# Reading a nanobody interface through its mutants

The target is a ribbon-helix-helix domain-containing protein from a Rhodospirillaceae bacterium.

Target sequence: MTTLVNRNVVVDGRRTSMRLEPEMWEALEEVCRREDITVSEFCSIVDGIRGDGGLTAATRVCLLLYFRDVAQEKPRRTPRSATKILPAPASEMV

Starting nanobody, numbered sequentially along its chain: DVQLVESGGGLVQPGGSLRLSCAASESIDGIRAMAWYRQGPGEQRELVAVIFAGGLTLYADSVKGRFTISRDNAKNMVYLLMSNLRPEDTAVYYCNRHPNGPWGQGTQVTVSS

In silico complex, binder last:
């Protein structure tokens, strides 16, 4: 029914909690694996830059931005459709 | 462990610019997030900017639009380009990959007329 999972994290030596969807926890763990940092370290980074927003909301945004940037570096998928091979129009000079 | 040495600080007038450099003792190619922090007189150390291995950059609200973090993995360098500097940007600036990692000496930036 609820899709949110509550977990305690330590930020700047203080225990706090976040409620995120299971998929968002998985994404957070993947970023942490890719960057070789702990969840607490990632959350401390997010907390340090979040300004007036809440930690949970800022974490979701940072996760989105992270994977959008990854997607822009690599194609999302290799095309599976056979490329139709047609002769170039005779009107092209190069 | 990677040793980090900050440089490029100095005295600058309000509205001026500086570029800080962070030299790493070993390759940062494939290394995880790198960040700039700062600590003003009597203040706690605060995060200023982060650059992730994939190139994503994040900034504290107080510096957005004025500061740019970048990295050059081939030279093992991380940079912070600071523009439109204000007196409240006066601080010792530190480069680090973790909020809990060992800290270097930092580089002093002073913005004063």
């Amino acid at each position: 029914m609820t899709t949110l999972v509550n977990r305690n994290v330590v930020v700047d030596g203080r225990r706090t909690s976040m409620r995120l969807e299971p998929e968002m926890w998985e994404a957070l763990e993947e970023v942490c694996r890719r960057e070789d940092i702990t969840v607490s370290e990632f959350c401390s980074i997010v907390d340090g830059i979040r300004g007036d927003g809440g930690l949970t909301a800022a974490t979701r945004v940072c996760l989105l931005l992270y994977f959008r940037d990854v997607a822009q570096e690599k194609p999302r998928r290799t095309p599976r459709s056979a490329t139709k091979i047609l002769p170039a129009p005779a009107s092209e000079m190069v | 462990d990677v040793q980090l040495v900050e440089s490029g600080g100095g005295l600058v007038q309000p509205g001026g610019s500086l570029r800080l450099s962070c030299a790493a003792s070993e390759s940062i190619d494939g290394i995880r997030a790198m960040a700039w922090y700062r600590q003003g007189p009597g203040e706690q150390r605060e995060l200023v900017a982060v650059i992730f291995a994939g190139g994503l950059t994040l900034y504290a609200d107080s510096v957005k639009g004025r500061f740019t973090i970048s990295r050059d993995n081939a030279k093992n360098m991380v940079y912070l380009l600071m523009s439109n500097l204000r007196p409240e940007d006066t601080a010792v600036y530190y480069c680090n990959r973790h909020p809990n990692g060992p800290w270097g000496q930092g580089t002093q930036v002073t913005v004063s007329s």

All structures and binding outcomes here are computational predictions, and none has been measured.

## CDR2 and the acidic contacts around it

The first mutant combines R32I in CDR1 with L56I in CDR2. Binder Arg32 forms a salt bridge with target Asp36 and hydrogen-bonds to its backbone, while binder Leu56 rests against target Leu65 and Tyr66 and makes a backbone hydrogen bond to Asp69. The pair is predicted to be severely damaging. No reliable complex emerges, and neither replacement can be blamed alone.

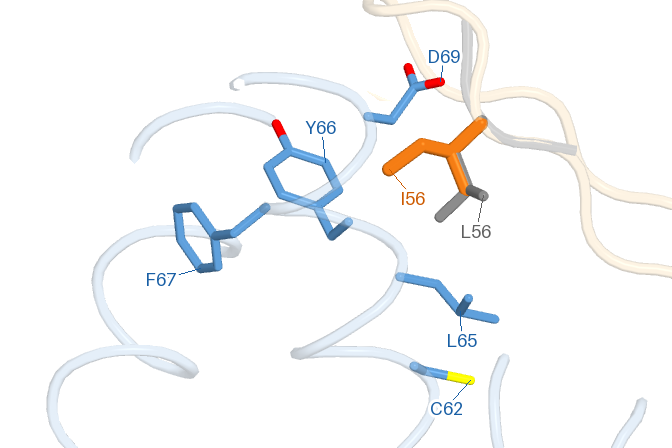
L56I laid onto the starting design's pose near target Leu65, Tyr66 and Asp69, with the old side chain gray, the new one orange and target residues blue. The close-ups each come from a single predicted structure, whose polar contacts are dashed; some don't hold up in repeat predictions, and the text doesn't count them.

The starting design remains the parent, the best design so far, and next receives A53K in CDR2 and H98N in CDR3. The backbone of binder Ala53 hydrogen-bonds to target Glu35, and binder His98 touches and hydrogen-bonds to target Glu41. This mutant is predicted to bind far worse. Its placement is uncertain, so the cause is unclear, but adding a lysine near an acidic residue evidently guarantees nothing.

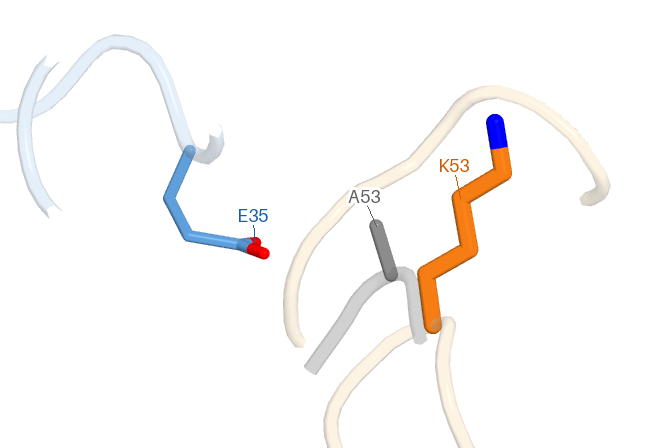
A53K beside target Glu35.

L58I alters a CDR2 leucine that lies against target Ile49. It is expected to reduce affinity sharply, and the complex cannot be modelled with confidence. Isoleucine is also hydrophobic but branches closer to the backbone, so shape probably matters here.

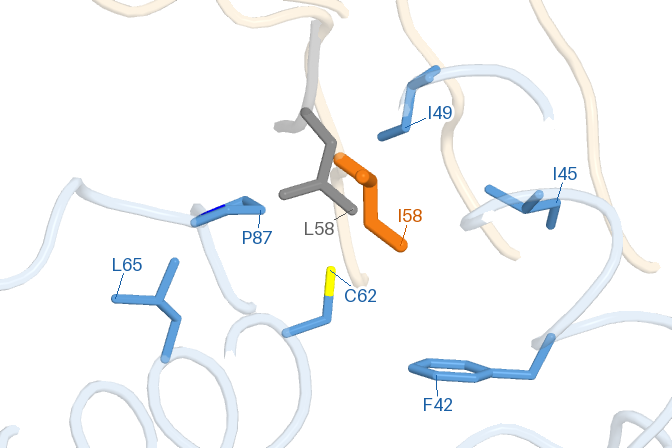
L58I among target Phe42, Ile45, Ile49, Cys62 and Leu65.

F52Y adds a hydroxyl to the CDR2 ring that nestles among target Glu35, Phe42 and Tyr66. Binding is predicted to be greatly impaired. There is no dependable pose to inspect, though the site may lack room or a hydrogen-bond partner for the hydroxyl.

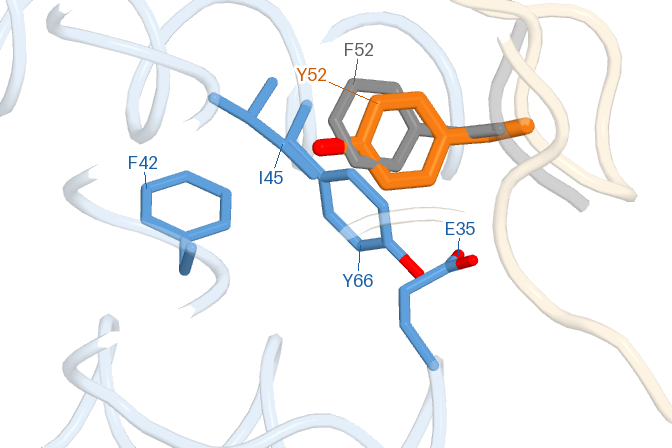
F52Y laid onto the parent's pose, with target Glu35, Phe42, Ile45 and Tyr66.

Y59W enlarges a CDR2 residue that only grazes target Ile49. The mutant is predicted to bind worse. Tryptophan makes the same glancing contact, but the binder shifts and its Arg32 loses the salt bridge to target Asp36. Bulk at the edge may thus disturb contacts elsewhere.

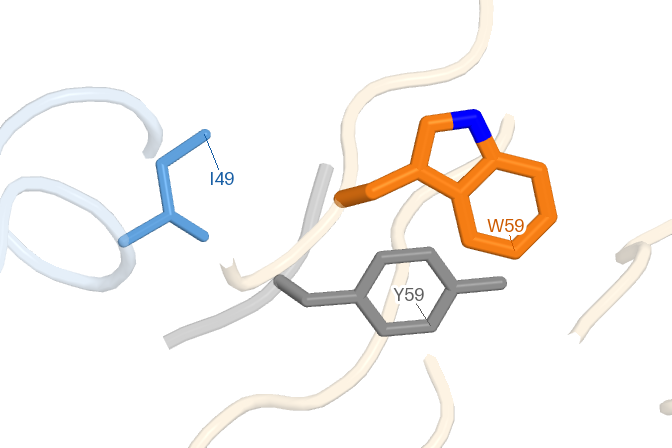
Y59W beside target Ile49.

G54W replaces a CDR2 glycine in faint contact with target Glu35, Asp69 and Glu73. It is predicted to be highly damaging, and no convincing arrangement is found. The indole may not fit, or the loop may need a backbone conformation that favors glycine.

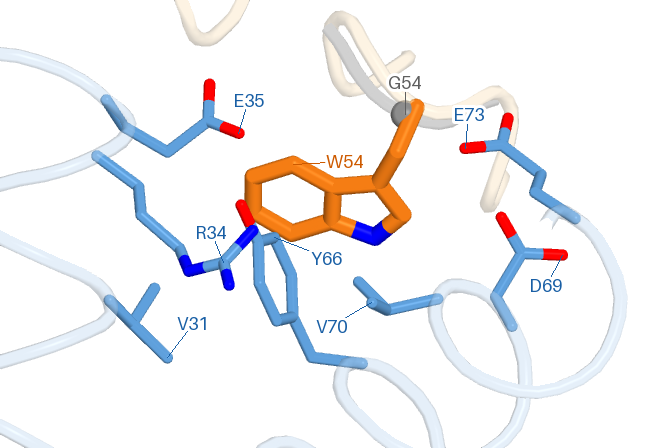
G54W laid onto the parent's pose near target Arg34, Glu35, Tyr66, Asp69 and Glu73.

## CDR1 and the target's Asp36 loop

R32Y changes only the binder arginine that engages both the charge and the backbone of target Asp36. The mutant is predicted to bind much worse, with no trustworthy pose. The parent seems to depend on its hold on Asp36, although the cause cannot be checked against contacts.

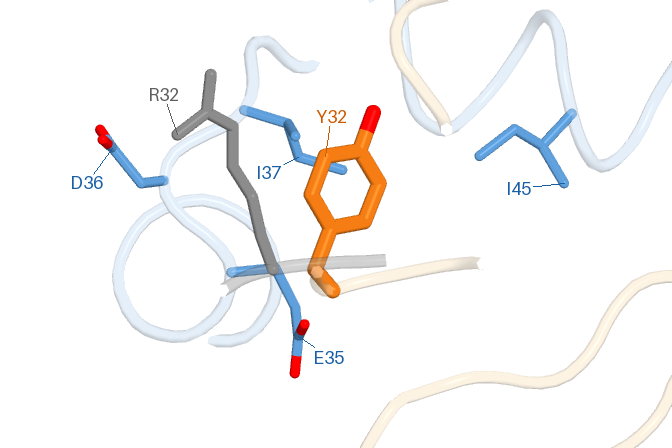
R32Y with target Glu35, Asp36, Ile37 and Ile45.

I31G removes a CDR1 side chain that has no consistent contact with the target. It is predicted to improve binding, and this mutant becomes the parent. Gly31 merely brushes target Arg34 and Glu35, which hardly explains the gain. Perhaps glycine lets the loop settle more comfortably.

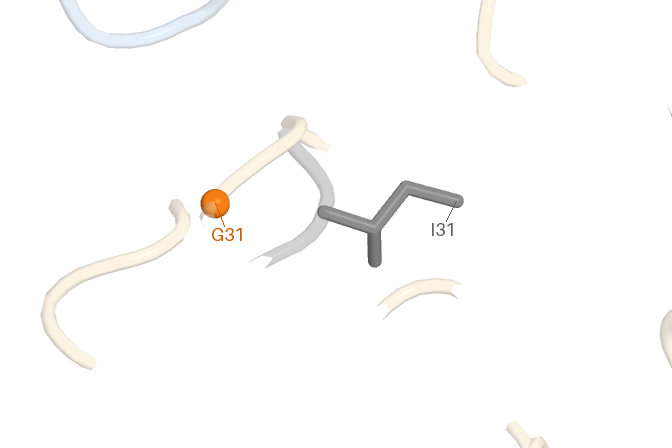
I31G, with no target residue close enough to be drawn.

## The hydrophobic center and its rim

V50M lengthens a CDR2 side chain that sits against target Ile45. A large drop in affinity is expected. Methionine still touches Ile45 and finds no new partner, so the contacts leave the loss unexplained. Compact valine may simply fit the space better than a long, flexible chain.

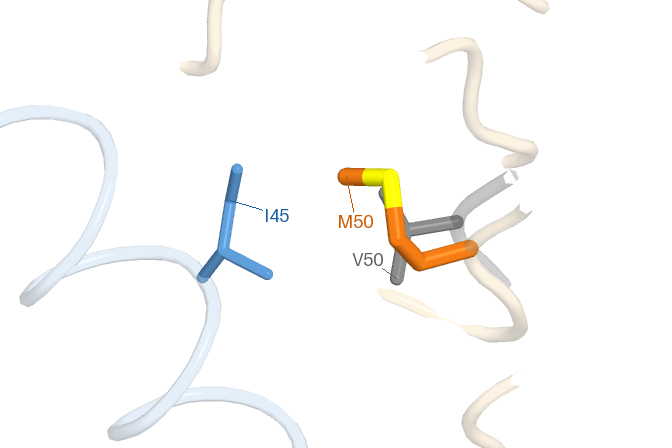
V50M against target Ile45.

F52T puts a small, polar side chain in place of the binder ring that contacts target Glu35, Phe42 and Tyr66. It is predicted to impair binding severely, and the nanobody can no longer be placed reliably. Threonine is probably too short to fill the space beside the target's aromatic residues. Taken with F52Y, this suggests a site that is sensitive to both size and polarity.

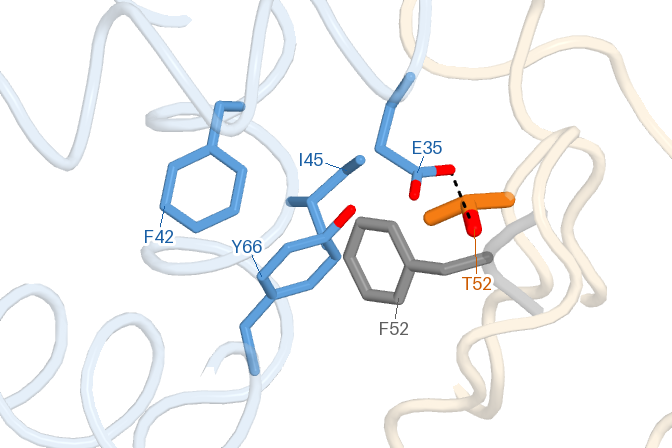
F52T with target Glu35, Phe42, Ile45 and Tyr66.

R32Y is now made in the Gly31 parent, where binder Arg32 touches target Asp36 and forms a salt bridge with it. The replacement is predicted to be tolerated, with no real change, and is not kept. Tyr32 only skims target Glu35, but Arg97 in CDR3 gains a salt bridge to Asp36 and a hydrogen bond to its backbone. That handover probably compensates, which would explain how one replacement can fare differently in two parents.

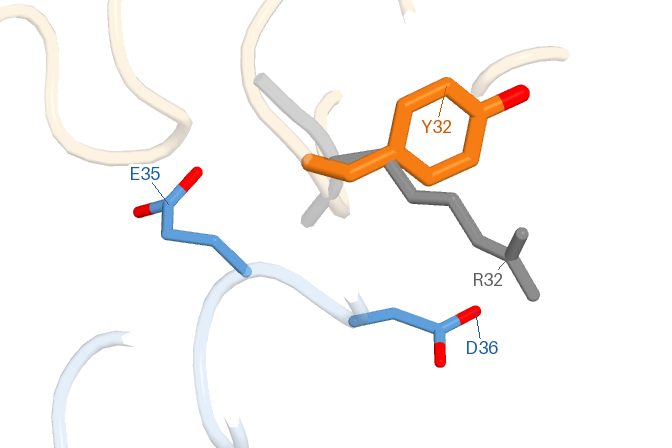
R32Y beside target Glu35 and Asp36.

F52L exchanges the binder's aromatic ring, still seated against target Glu35, Phe42 and Tyr66, for a branched hydrophobic chain. This mutant is predicted to bind worse. Leucine keeps only the contact with Tyr66. Binder Leu58 now reaches target Cys62, but binder Arg32 no longer lies closely against Asp36, and binder Ala33 loses its backbone hydrogen bond to Glu35. Hydrophobicity seems to do part of the job at position 52, since the loss is milder than with tyrosine or threonine, while the flat phenyl ring may be needed to span the site.

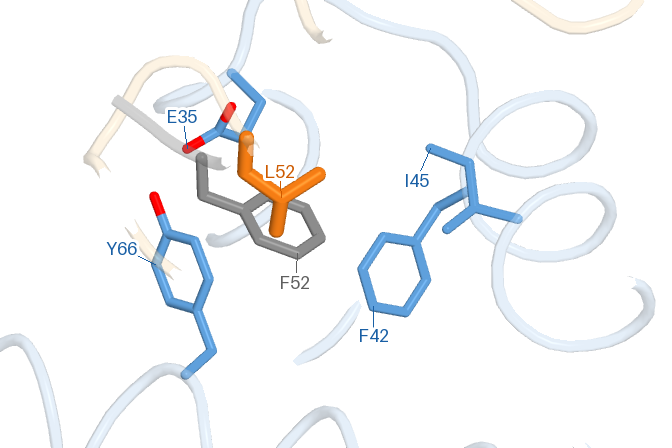
F52L among target Glu35, Phe42, Ile45 and Tyr66.

## Around the target's Glu35 and Glu41

The next mutant pairs A53S with H98T. In the parent, binder Ala53 hydrogen-bonds to target Glu35 through its backbone, and binder His98 hydrogen-bonds to target Glu41. The combination is predicted to be advantageous, and both replacements join Gly31 in the new parent. Ser53 keeps the backbone bond and adds a side-chain hydrogen bond to Glu35, while Thr98 rests against Glu41 without the histidine's bond. A small hydroxyl is a natural partner for a carboxylate and is a plausible source of the gain, but neither replacement is tested alone, so the credit cannot be divided.

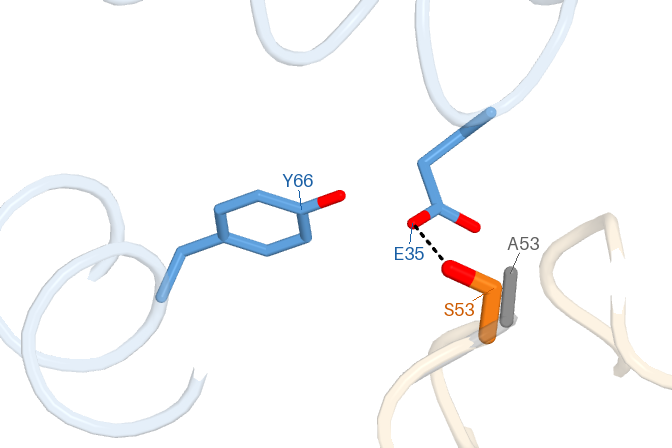
A53S near target Glu35 and Tyr66.

A33L enlarges a CDR1 residue whose contact is a backbone hydrogen bond to target Glu35. It is expected to enhance affinity and is carried forward in the parent. Leu33 preserves that bond and lays its side chain against target Glu35 and Ile45. Binder Arg97 also gains a hydrogen bond to the backbone of Glu35. Leucine probably fills space that alanine leaves empty, extending the hydrophobic center toward the polar contacts beside it.

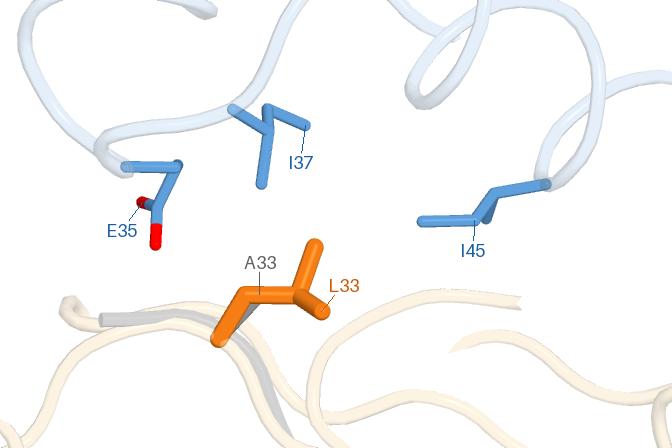
A33L with target Glu35, Ile37 and Ile45.

P99M replaces a CDR3 proline that leans on target Glu41 and Ser44, both in a helix. Predicted binding is essentially unchanged, so the parent keeps its proline. Met99 makes no lasting contact with the target. The proline's contacts may therefore contribute little, a reminder that touching the target does not make a residue essential.

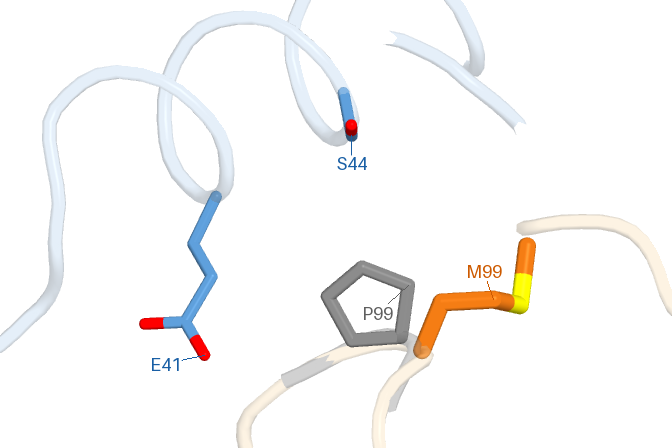
P99M near target Glu41 and Ser44.

## CDR1 against the target's Glu35 and Asp36

R32K swaps one positive side chain for another. In the current parent, binder Arg32 lies along target Glu35 and Asp36 and forms a salt bridge with the latter. The replacement is predicted to be tolerated, with no gain, and arginine stays. Lysine touches both acidic residues but does not form the salt bridge, which suggests that this parent can manage without it.

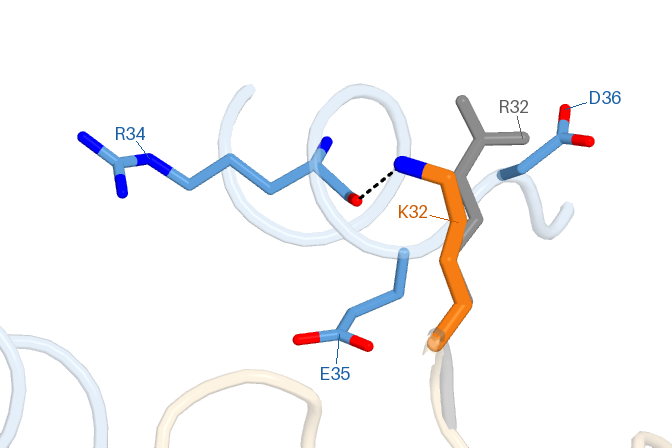
R32K with the parent laid onto the mutant's pose, near target Arg34, Glu35 and Asp36.

R32H puts a shorter, mostly neutral ring in place of that same salt-bridging arginine. This mutant is predicted to bind about as well as the parent and is not adopted. His32 touches target Asp36 and hydrogen-bonds to it, giving up the salt bridge and the close contact with Glu35. The hydrogen bond may be an adequate substitute, or the rest of the interface may now hold well enough to make position 32 less critical.

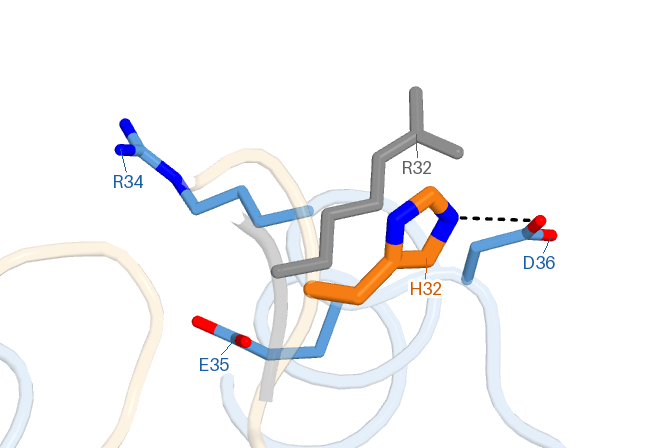
R32H beside target Arg34, Glu35 and Asp36.

L33W places an indole where binder Leu33 contacts target Glu35 and Ile45 and makes its backbone hydrogen bond to Glu35. It is expected to reduce affinity, and leucine is retained. Trp33 keeps those contacts and even reaches target Ile37. However, binder Arg97 loses its hydrogen bonds to the backbone of Glu35 and Asp36, and binder Thr98 loses its contact with target Glu41. The large ring may crowd CDR3 away from the target. Between alanine and tryptophan, leucine appears to offer enough bulk to fill the space without displacing its neighbors.

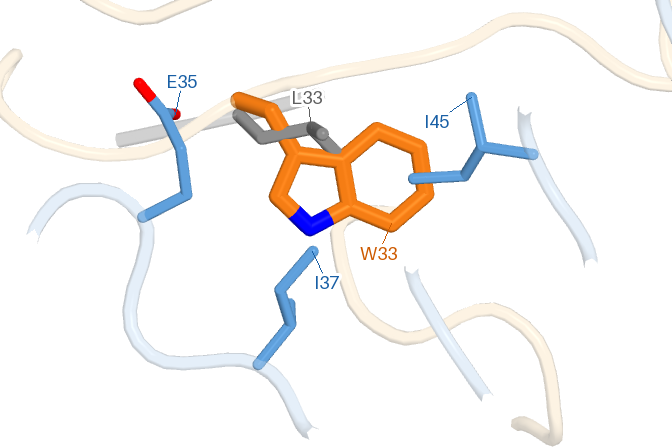
L33W with target Glu35, Ile37 and Ile45.

## The CDR2 turn near the target's Asp69

G55Y adds an aromatic side chain to a CDR2 position that just brushes target Asp69. The effect on binding is predicted to be neutral, and the parent is unchanged. Tyr55 makes a backbone hydrogen bond to Asp69 and rests against target Glu73. These new contacts bring no net benefit, perhaps because they are exposed to solvent or offset by the loss of glycine's backbone freedom.

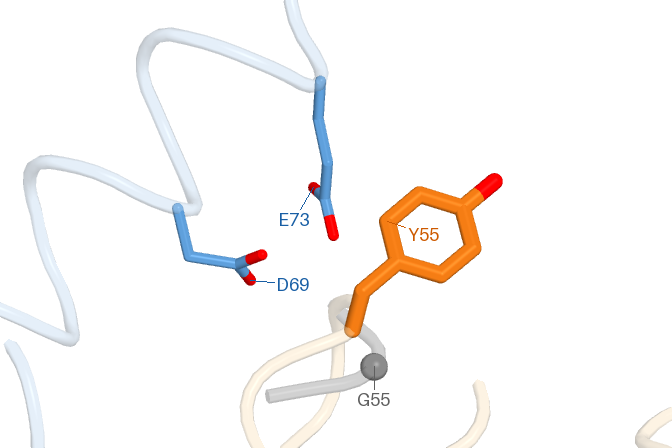
G55Y beside target Asp69 and Glu73.

## The interface as a whole

The best design overall carries I31G, A33L, A53S and H98T. It is predicted to bind far better than the starting nanobody, and its interface is modelled with confidence.

Final sequence: DVQLVESGGGLVQPGGSLRLSCAASESIDGGRLMAWYRQGPGEQRELVAVIFSGGLTLYADSVKGRFTISRDNAKNMVYLLMSNLRPEDTAVYYCNRTPNGPWGQGTQVTVSS

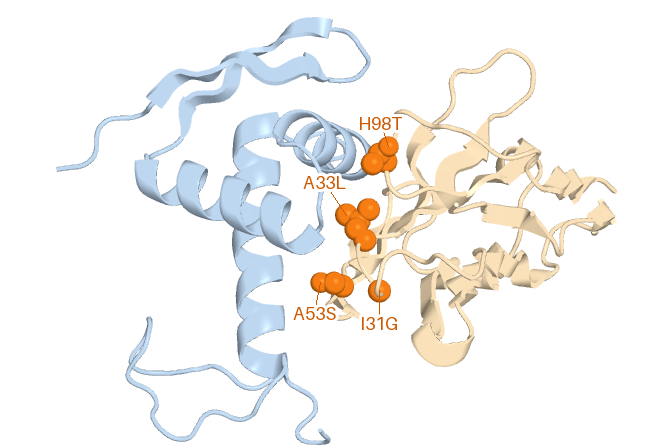
The whole final complex, with the target pale blue, the binder pale orange and the side chains that differ from the start as orange spheres.

The predictions favor a closely fitted hydrophobic center against the target's helices. Binder Phe52 meets target Phe42 and Tyr66, binder Val50 meets Ile45, and binder Leu58 meets Ile49. Each outperforms every alternative tried, so a plain phenyl ring, a compact valine and a leucine are the preferred choices there. A medium-sized hydrophobic residue at binder position 33 extends this center. Binder Leu47 in the framework and Leu56 in CDR2 also lie on the helices, though neither is tested alone.

Around that center, the predictions favor hydrogen-bond partners for the target's acidic residues. Target Glu35 is held by the backbone at binder positions 33 and 53 and by the Ser53 hydroxyl, with serine favored in combination with Thr98. Target Asp36 is engaged by binder Arg32 and Arg97, and target Glu41 by binder Thr98, Pro99 and Asn100. Glycine is preferred to isoleucine at binder position 31, and in the later parents positions 32, 55 and 99 accept the replacements tried without benefit.

The predictions argue against tryptophan at binder positions 33, 54 and 59, against polar or smaller side chains at 52, and against assuming that a conservative swap in the hydrophobic center is safe. An added contact looks most useful when the neighboring hydrogen bonds survive it.